# Fitting a minibinder to a STAS/SEC14 domain-containing protein

How can a binder grip a helical surface where polar amides lie among aromatic and small aliphatic side chains? Covering nonpolar atoms is favorable, but burying an amide without a hydrogen-bonding partner carries a cost. The target here was a STAS/SEC14 domain-containing protein from Hymenobacter. All structures and outcomes below were computed, and real binding may differ.

Target sequence: MPATTPVSGFSSDYLTIDYRPDLHLLTLRWLRDVTFSELQAGFQAAHAAARTAGATRWLIDVRRRLEMDAVPSTWVANQLLPVVAAELPGTLQVAYLLAPARHEAIQTVPNLKNAVLQAQAPSQPYRLQVFIDEGEAVRWACSL

Starting minibinder: NPGPPLTAEEEAEVRALFAALVGEVTLADVRRAVELYEKARRAGDEFEVNVLSPLMELFIEQTKDDPEKRRILEEALQ

Predicted structure:
């Protein structure tokens, strides 16, 4: 696979943002748990990168986030992603890559389950799915 | 007895309230979020309740230095 290119102008110890031009895929890898301020800064940088590249295919890797908080965050699902979707010419597809423990928790813990259901609602201007396998996540994100 | 549901305009207001997180969460934003939350609860609108309660938790985090705003939010979530 070709090497990914780090997104210009963003450097942090909690998030890498890479773009694969051959796949038109933007990849966010969260490297640890973050504060809401760090979450906002990271996603705002991803937004800027997506605007520059025209990237409508996102992979969001949260496997290293240990705190069992909701993903997507309500702010991500209801403000950030809708804004991105409105600005891009195609359908925004967002694949969340989850550790198996979190994938299990979203089946049984109501607030975690509800976060995914809200992000998957037909009224959202984007499409979102969750995965434990990176290959499947990439294939789905790139399926449009 | 369920109350009246949120209108489409009110649902759009719920989404618009998220913009306050980028800037200053005003007292007006706090009171409006609580009003819509209480209306959604009375209507049994679990979807909107589950959107508004985490938004109000974020408002609490951002207004921790304003006791009036924090009190209003915390009481509504109790």
């Amino acid at each position: 696979m070709p090497a990914t290119t780090p997104v210009s102008g963003f450097s942090s110890d909690y998030l890498t943002i890479d773009y694969r031009p051959d796949l038109h895929l933007l990849t966010l890898r969260w490297l640890r748990d973050v504060t809401f301020s760090e979450l906002q800064a990271g996603f705002q940088a991803a937004h800027a990168a997506a605007r520059t590249a025209g990237a409508t295919r996102w992979l969001i890797d949260v496997r290293r986030r240990l705190e069992m908080d909701a993903v997507p965050s309500t702010w991500v699902a209801n403000q950030l992603l809708p804004v991105v979707a409105a600005e891009l010419p195609g359908t925004l597809q967002v694949a969340y890559l989850l550790a198996p423990a979190r994938h299990e928790a979203i089946q049984t813990v109501p607030n975690l389950k509800n976060a995914v259901l809200q992000a998957q609602a037909p009224s959202q201007p984007y499409r979102l799915q969750v995965f434990i396998d990176e290959g499947e996540a990439v294939r789905w994100a790139c399926s449009l | 007895n369920p109350g009246p549901p949120l209108t489409a305009e009110e649902e759009a207001e719920v989404r618009a309230l998220f913009a306050a997180l980028v800037g200053e969460v005003t007292l007006a934003d706090v009171r409006r979020a609580v009003e819509l939350y209480e209306k959604a609860r009375r209507a049994g609108d679990e979807f909107e309740v589950n959107v508004l309660s985490p938004l109000m938790e974020l408002f609490i985090e951002q207004t921790k230095d304003d006791p009036e705003k924090r009190r209003i939010l915390e009481e509504a979530l109790q």

Every substitution was made in the binder, on the best design so far.

## 1. Positions 50 and 62

The first variant changed asparagine 50 to threonine and glutamine 62 to arginine. In the binder's third helix, Asn50 lay against target Asn114 and shared a backbone hydrogen bond with Gln118, while Gln62 grazed target Phe36. Predicted binding was reduced, and no reliable pose emerged. Short, branched threonine may have fitted poorly beside Asn114.

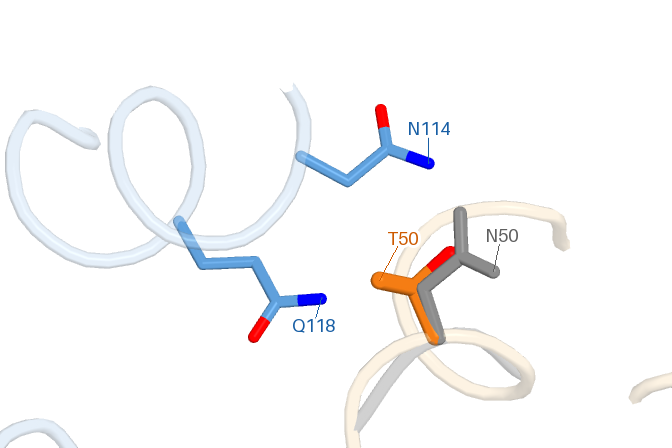
Asparagine 50 to threonine on the earlier pose near Asn114 and Gln118, with the old side chain gray, the new orange and target residues blue. Only one of the repeated predictions is pictured each time, with dashes for its possible hydrogen bonds; some don't hold up in repeat predictions, and the text doesn't count them.

## 2. Positions 18 and 22

In the first helix, phenylalanine 18 went to leucine and valine 22 to glutamate. Phe18 rested on target Thr74, Trp75, Asn78 and Gln79; Val22 skimmed Gln40, Gln44 and Trp75. Predicted affinity fell, leaving the docking uncertain. Leucine probably could not replace the ring's broad face, and glutamate's charge may have been unwelcome.

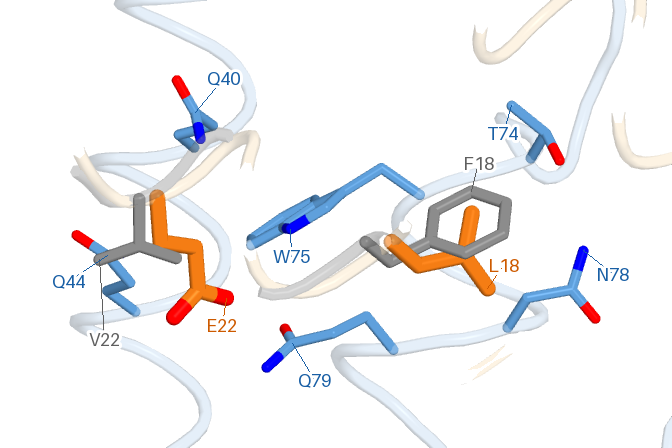
Phenylalanine 18 to leucine and valine 22 to glutamate, overlaid near Gln40, Thr74, Trp75 and Gln79.

## 3. Positions 21 and 47

Next came leucine 21 to tyrosine and phenylalanine 47 to proline. Leu21 touched target Phe36 and Trp75, and Phe47 touched Gln118 and Ala121. The pair was predicted to destabilize the complex, whose arrangement became unclear. Tyrosine may have crowded the target's rings, or proline, lacking a backbone NH, may have disturbed the third helix.

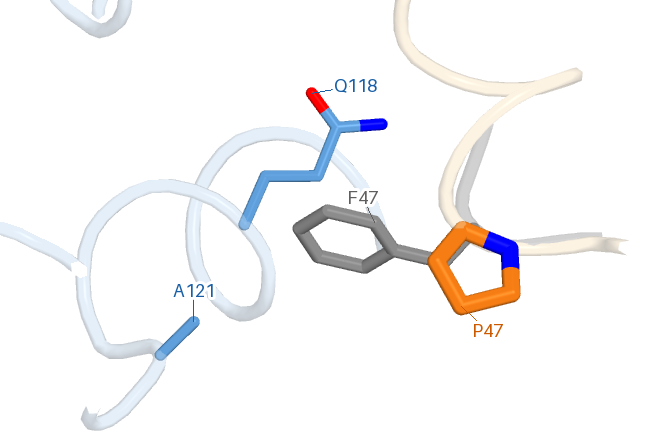
Phenylalanine 47 to proline on the earlier pose, beside Gln118 and Ala121.

## 4. Positions 18 and 21

This variant combined phenylalanine 18 to leucine with leucine 21 to glutamine. Both original residues contacted target Trp75. The combination was expected to reduce affinity and gave no dependable placement. A smaller side chain and a polar one presumably covered the indole less well.

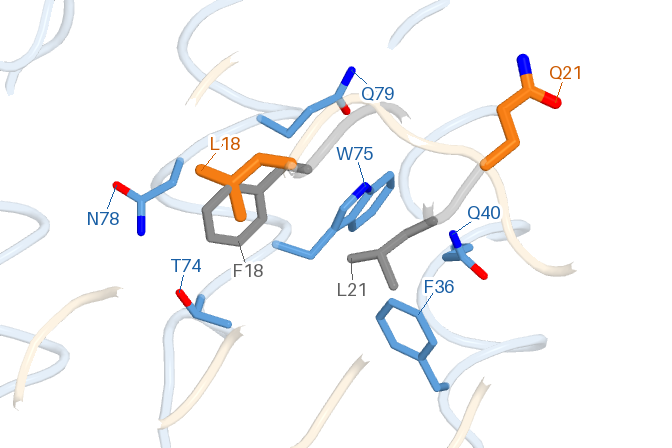
Phenylalanine 18 to leucine and leucine 21 to glutamine, overlaid near Phe36 and Trp75.

## 5. Positions 15 and 18

Arginine 15 was changed to methionine and phenylalanine 18 to glutamine, altering neighbors that both met target Asn78. Predicted binding was reduced, with the pose unresolved. Glutamine can hydrogen-bond to amides, but probably offered too little nonpolar surface here. The starting design remained the best so far.

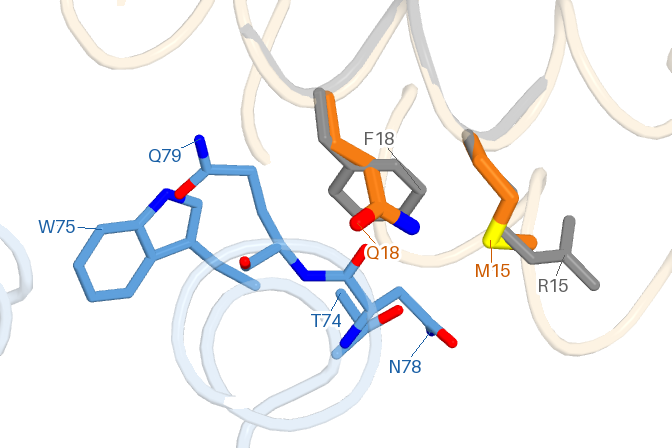
Arginine 15 to methionine and phenylalanine 18 to glutamine, overlaid near Trp75, Asn78 and Gln79.

## 6. Positions 22 and 47

The substitutions were valine 22 to methionine and phenylalanine 47 to threonine. Val22 had only brushed the target, whereas Phe47 leaned on target Gln118 and Ala121. Predicted affinity rose, and both were carried forward.

Met22 reached target Gln79, and binder Leu21 gained a backbone hydrogen bond with target Gln40. Thr47 made no lasting contact, suggesting that the ring there was dispensable. Methionine's longer reach plausibly helped, although its effect was not isolated.

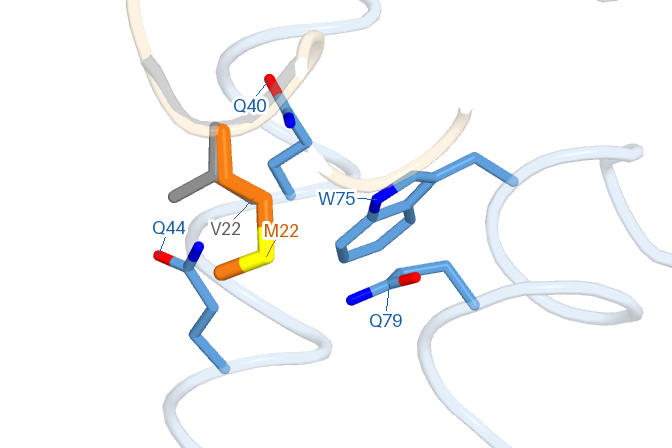
Valine 22 to methionine, with Gln40, Gln44, Trp75 and Gln79.

## 7. Positions 50 and 54

Asparagine 50 went to phenylalanine and proline 54 to alanine. Asn50 still had its backbone hydrogen bond with target Gln118, and Pro54 sat on target Thr74. Predicted binding was greatly improved, making this the best design so far.

Phe50 spread across target Ala70, Thr74, Asn111, Asn114 and Ala115, while Ala54 met Val71 and Thr74. Binder Glu57 and Leu58 also reached Val71, and Thr47 met Gln118, although the hydrogen bond from Leu21 to Gln40 disappeared. The ring probably bridged two target helices while alanine let the binder's helix settle closer. Either could have supplied much of the gain.

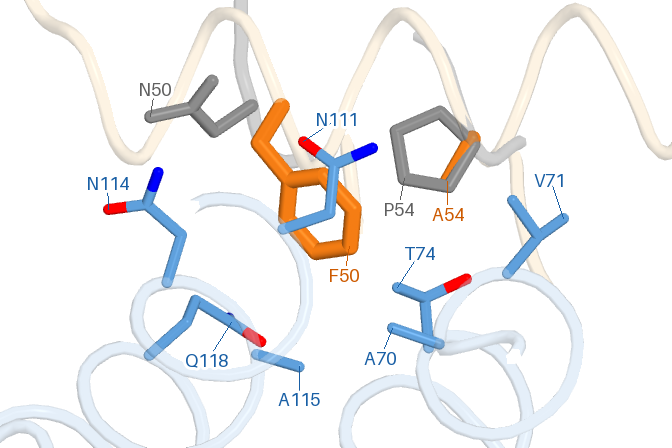
Asparagine 50 to phenylalanine and proline 54 to alanine, with Ala70, Val71, Thr74, Asn111, Asn114 and Ala115.

## 8. Positions 18 and 47

This variant carried phenylalanine 18 to arginine and threonine 47 to isoleucine. Phe18 still covered the patch around target Trp75, and Thr47 touched Gln118. Predicted affinity fell sharply, and the binder could not be placed reliably. Burying a charge where the ring had been was the likelier cause.

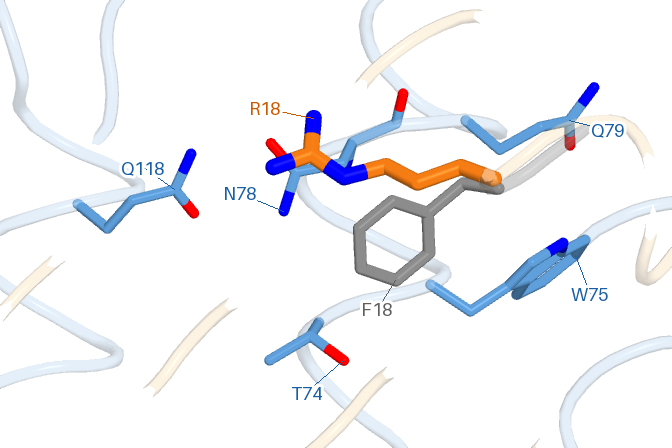
Phenylalanine 18 to arginine on the earlier pose, near Thr74, Trp75, Asn78 and Gln79.

## 9. Positions 46 and 54

Glutamate 46, which grazed target Asn114, was changed to leucine, and alanine 54, against target Val71 and Thr74, to tryptophan. The pair was predicted to destabilize the complex severely, and no clear docking remained. The indole probably needed more room than these helices allowed.

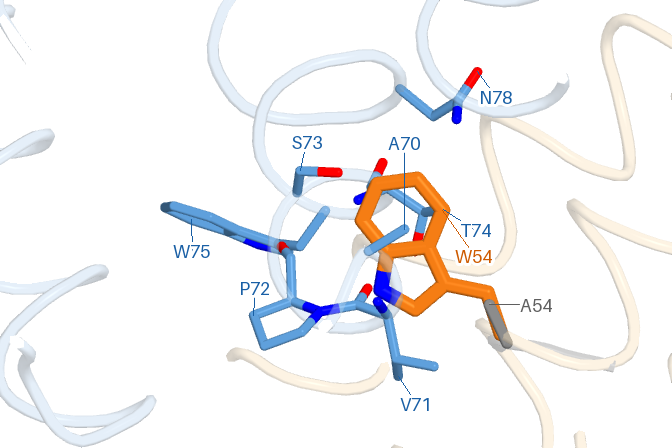
Alanine 54 to tryptophan, overlaid beside Val71, Pro72, Thr74 and Trp75.

## 10. Positions 46 and 51

Here the substitutions were glutamate 46 to isoleucine and valine 51 to alanine, at residues skimming target Asn114 and contacting Gln118, respectively. Predicted binding was strongly reduced. Both kept their partners, so the contacts did not explain the loss, though alanine offers less packing surface.

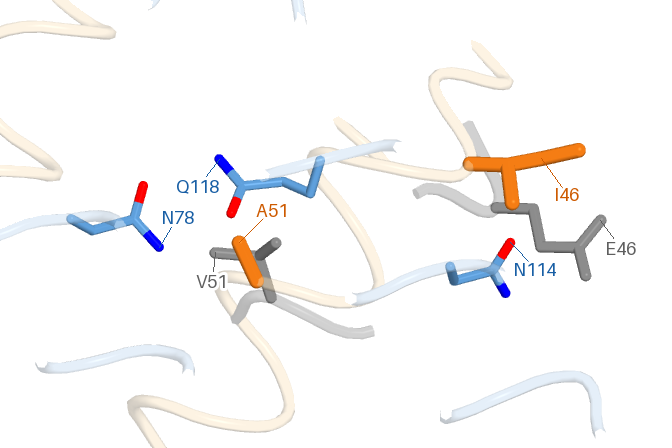
Glutamate 46 to isoleucine and valine 51 to alanine, with Asn78, Asn114 and Gln118.

## 11. Positions 18 and 54

Phenylalanine 18 went to valine and alanine 54 to tyrosine. The original residues flanked target Thr74 from different binder helices. Predicted affinity fell steeply, without a trustworthy pose. The changes may have left a gap at 18 and a clash at 54.

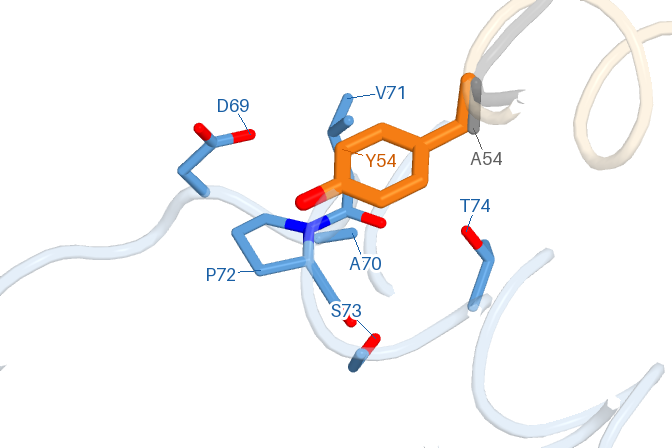
Alanine 54 to tyrosine on the earlier pose, near Ala70, Val71 and Thr74.

## 12. Positions 54 and 58

Alanine 54 to threonine accompanied leucine 58 to methionine. Both residues touched target Val71, with Ala54 also meeting Thr74 and Leu58 meeting Phe36. This was expected to reduce affinity substantially.

The replacements kept those partners, but binder Phe50 lost Thr74 and Glu57 lost Val71. Modest changes in shape may have nudged the helix away.

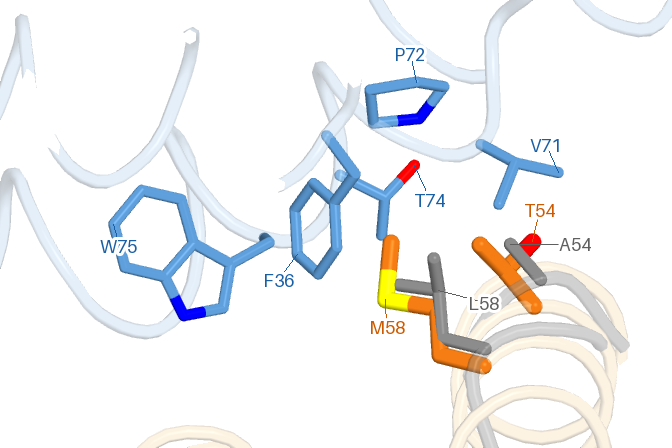
Alanine 54 to threonine and leucine 58 to methionine, with Phe36, Val71 and Thr74.

## 13. Positions 15 and 46

The next pair was arginine 15 to glutamate and glutamate 46 to alanine. Arg15 now only brushed target Asn78, Ser123 and Gln124, and Glu46 skimmed Asn114. Predicted binding was greatly reduced, and the docking became doubtful. Such light contacts hardly explained this; altered charge pairing within the binder may have contributed.

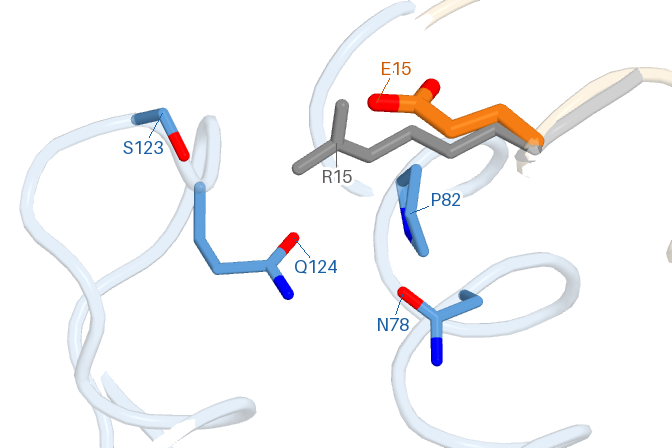
Arginine 15 to glutamate, overlaid near Asn78, Ser123 and Gln124.

## 14. Positions 18 and 46

Phenylalanine 18 to arginine was paired with glutamate 46 to tyrosine, altering the ring on target Trp75 and the light contact with Asn114. Predicted affinity fell heavily, with no credible pose. The resemblance to variant 8 pointed toward arginine, although tyrosine could share responsibility.

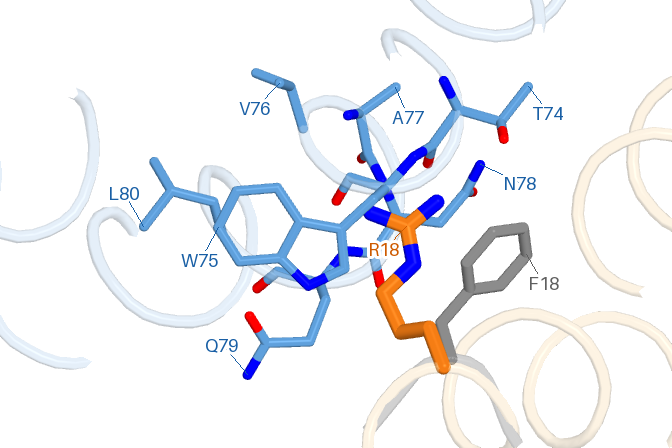
Phenylalanine 18 to arginine, overlaid near Thr74, Trp75, Asn78 and Gln79.

## 15. Positions 19 and 58

Alanine 19, at the edge of target Gln79, went to serine, and leucine 58, on target Phe36 and Val71, to asparagine. The variant was predicted to destabilize the complex markedly, and its placement was uncertain. Those nonpolar side chains probably gave asparagine's amide nothing to replace its bonds to water.

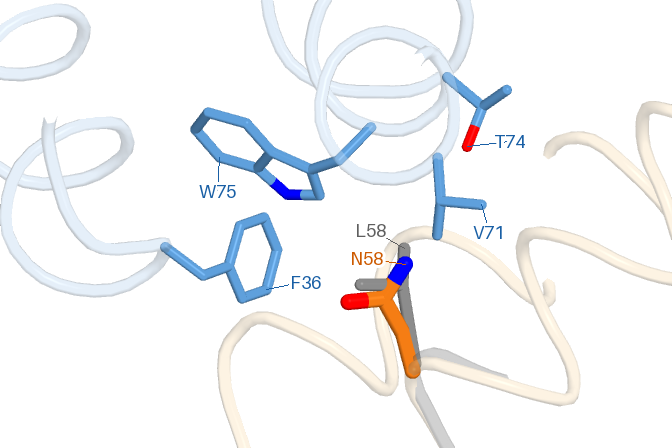
Leucine 58 to asparagine on the earlier pose, with Phe36, Val71, Thr74 and Trp75.

## 16. Positions 47 and 60

Threonine 47 was changed to methionine and isoleucine 60 to alanine. Thr47 touched target Gln118, while Ile60 had no persistent target contact. Predicted binding was improved, and both were kept.

Met47 lay against Asn114 as well as Gln118, suggesting that a flexible chain suited these amides. Ala60 made no steady contact, but an indirect contribution remained possible.

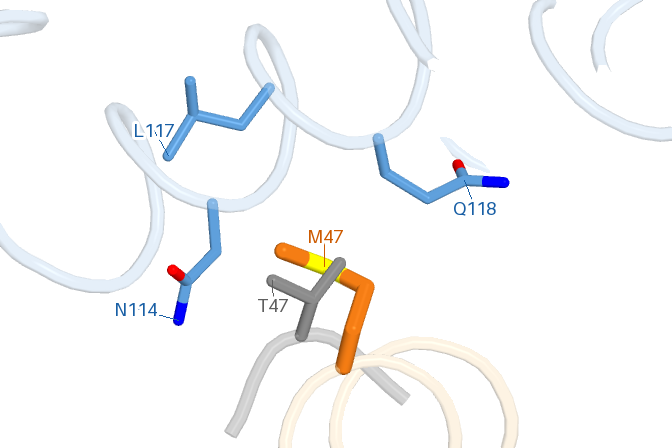
Threonine 47 to methionine, with Asn114, Leu117 and Gln118.

## What the predictions favor

Variant 16 was the best overall, with a confidently modelled interface and predicted binding far above the start. It carried Met22, Met47, Phe50, Ala54 and Ala60.

Final minibinder: NPGPPLTAEEEAEVRALFAALMGEVTLADVRRAVELYEKARRAGDEMEVFVLSALMELFAEQTKDDPEKRRILEEALQ

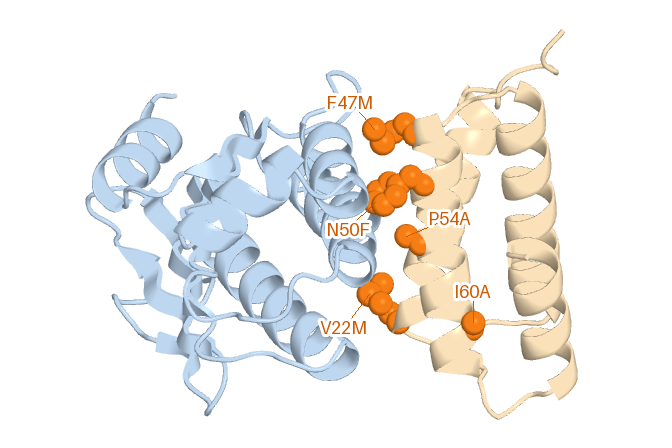
The final complex, with the target pale blue, the binder pale orange and side chains that differ from the start as orange spheres.

Because substitutions came in pairs, preferences at individual positions are inferences. On the binder's first helix, the predictions favor aromatic Phe18 over target Thr74, Trp75, Asn78 and Gln79, aliphatic Leu21 against Phe36 and Trp75, and flexible Met22 reaching Trp75 and Gln79.

On the third helix, they favor a ring at 50 spanning the target's Ala70 and Asn114 regions, with small Ala54 against Val71 and Thr74. Nonpolar Met47 and Val51 suit target Gln118, Leu58 suits Phe36 and Val71, and Glu57 adds contact with Val71.

The predictions argue against losing the ring at 18, adding bulk at 54, or placing polar groups at 21 or 58. They also counsel caution in replacing Arg15 and Glu46, however peripheral these appear. Even among its amides, this target seems to favor closely fitted nonpolar side chains.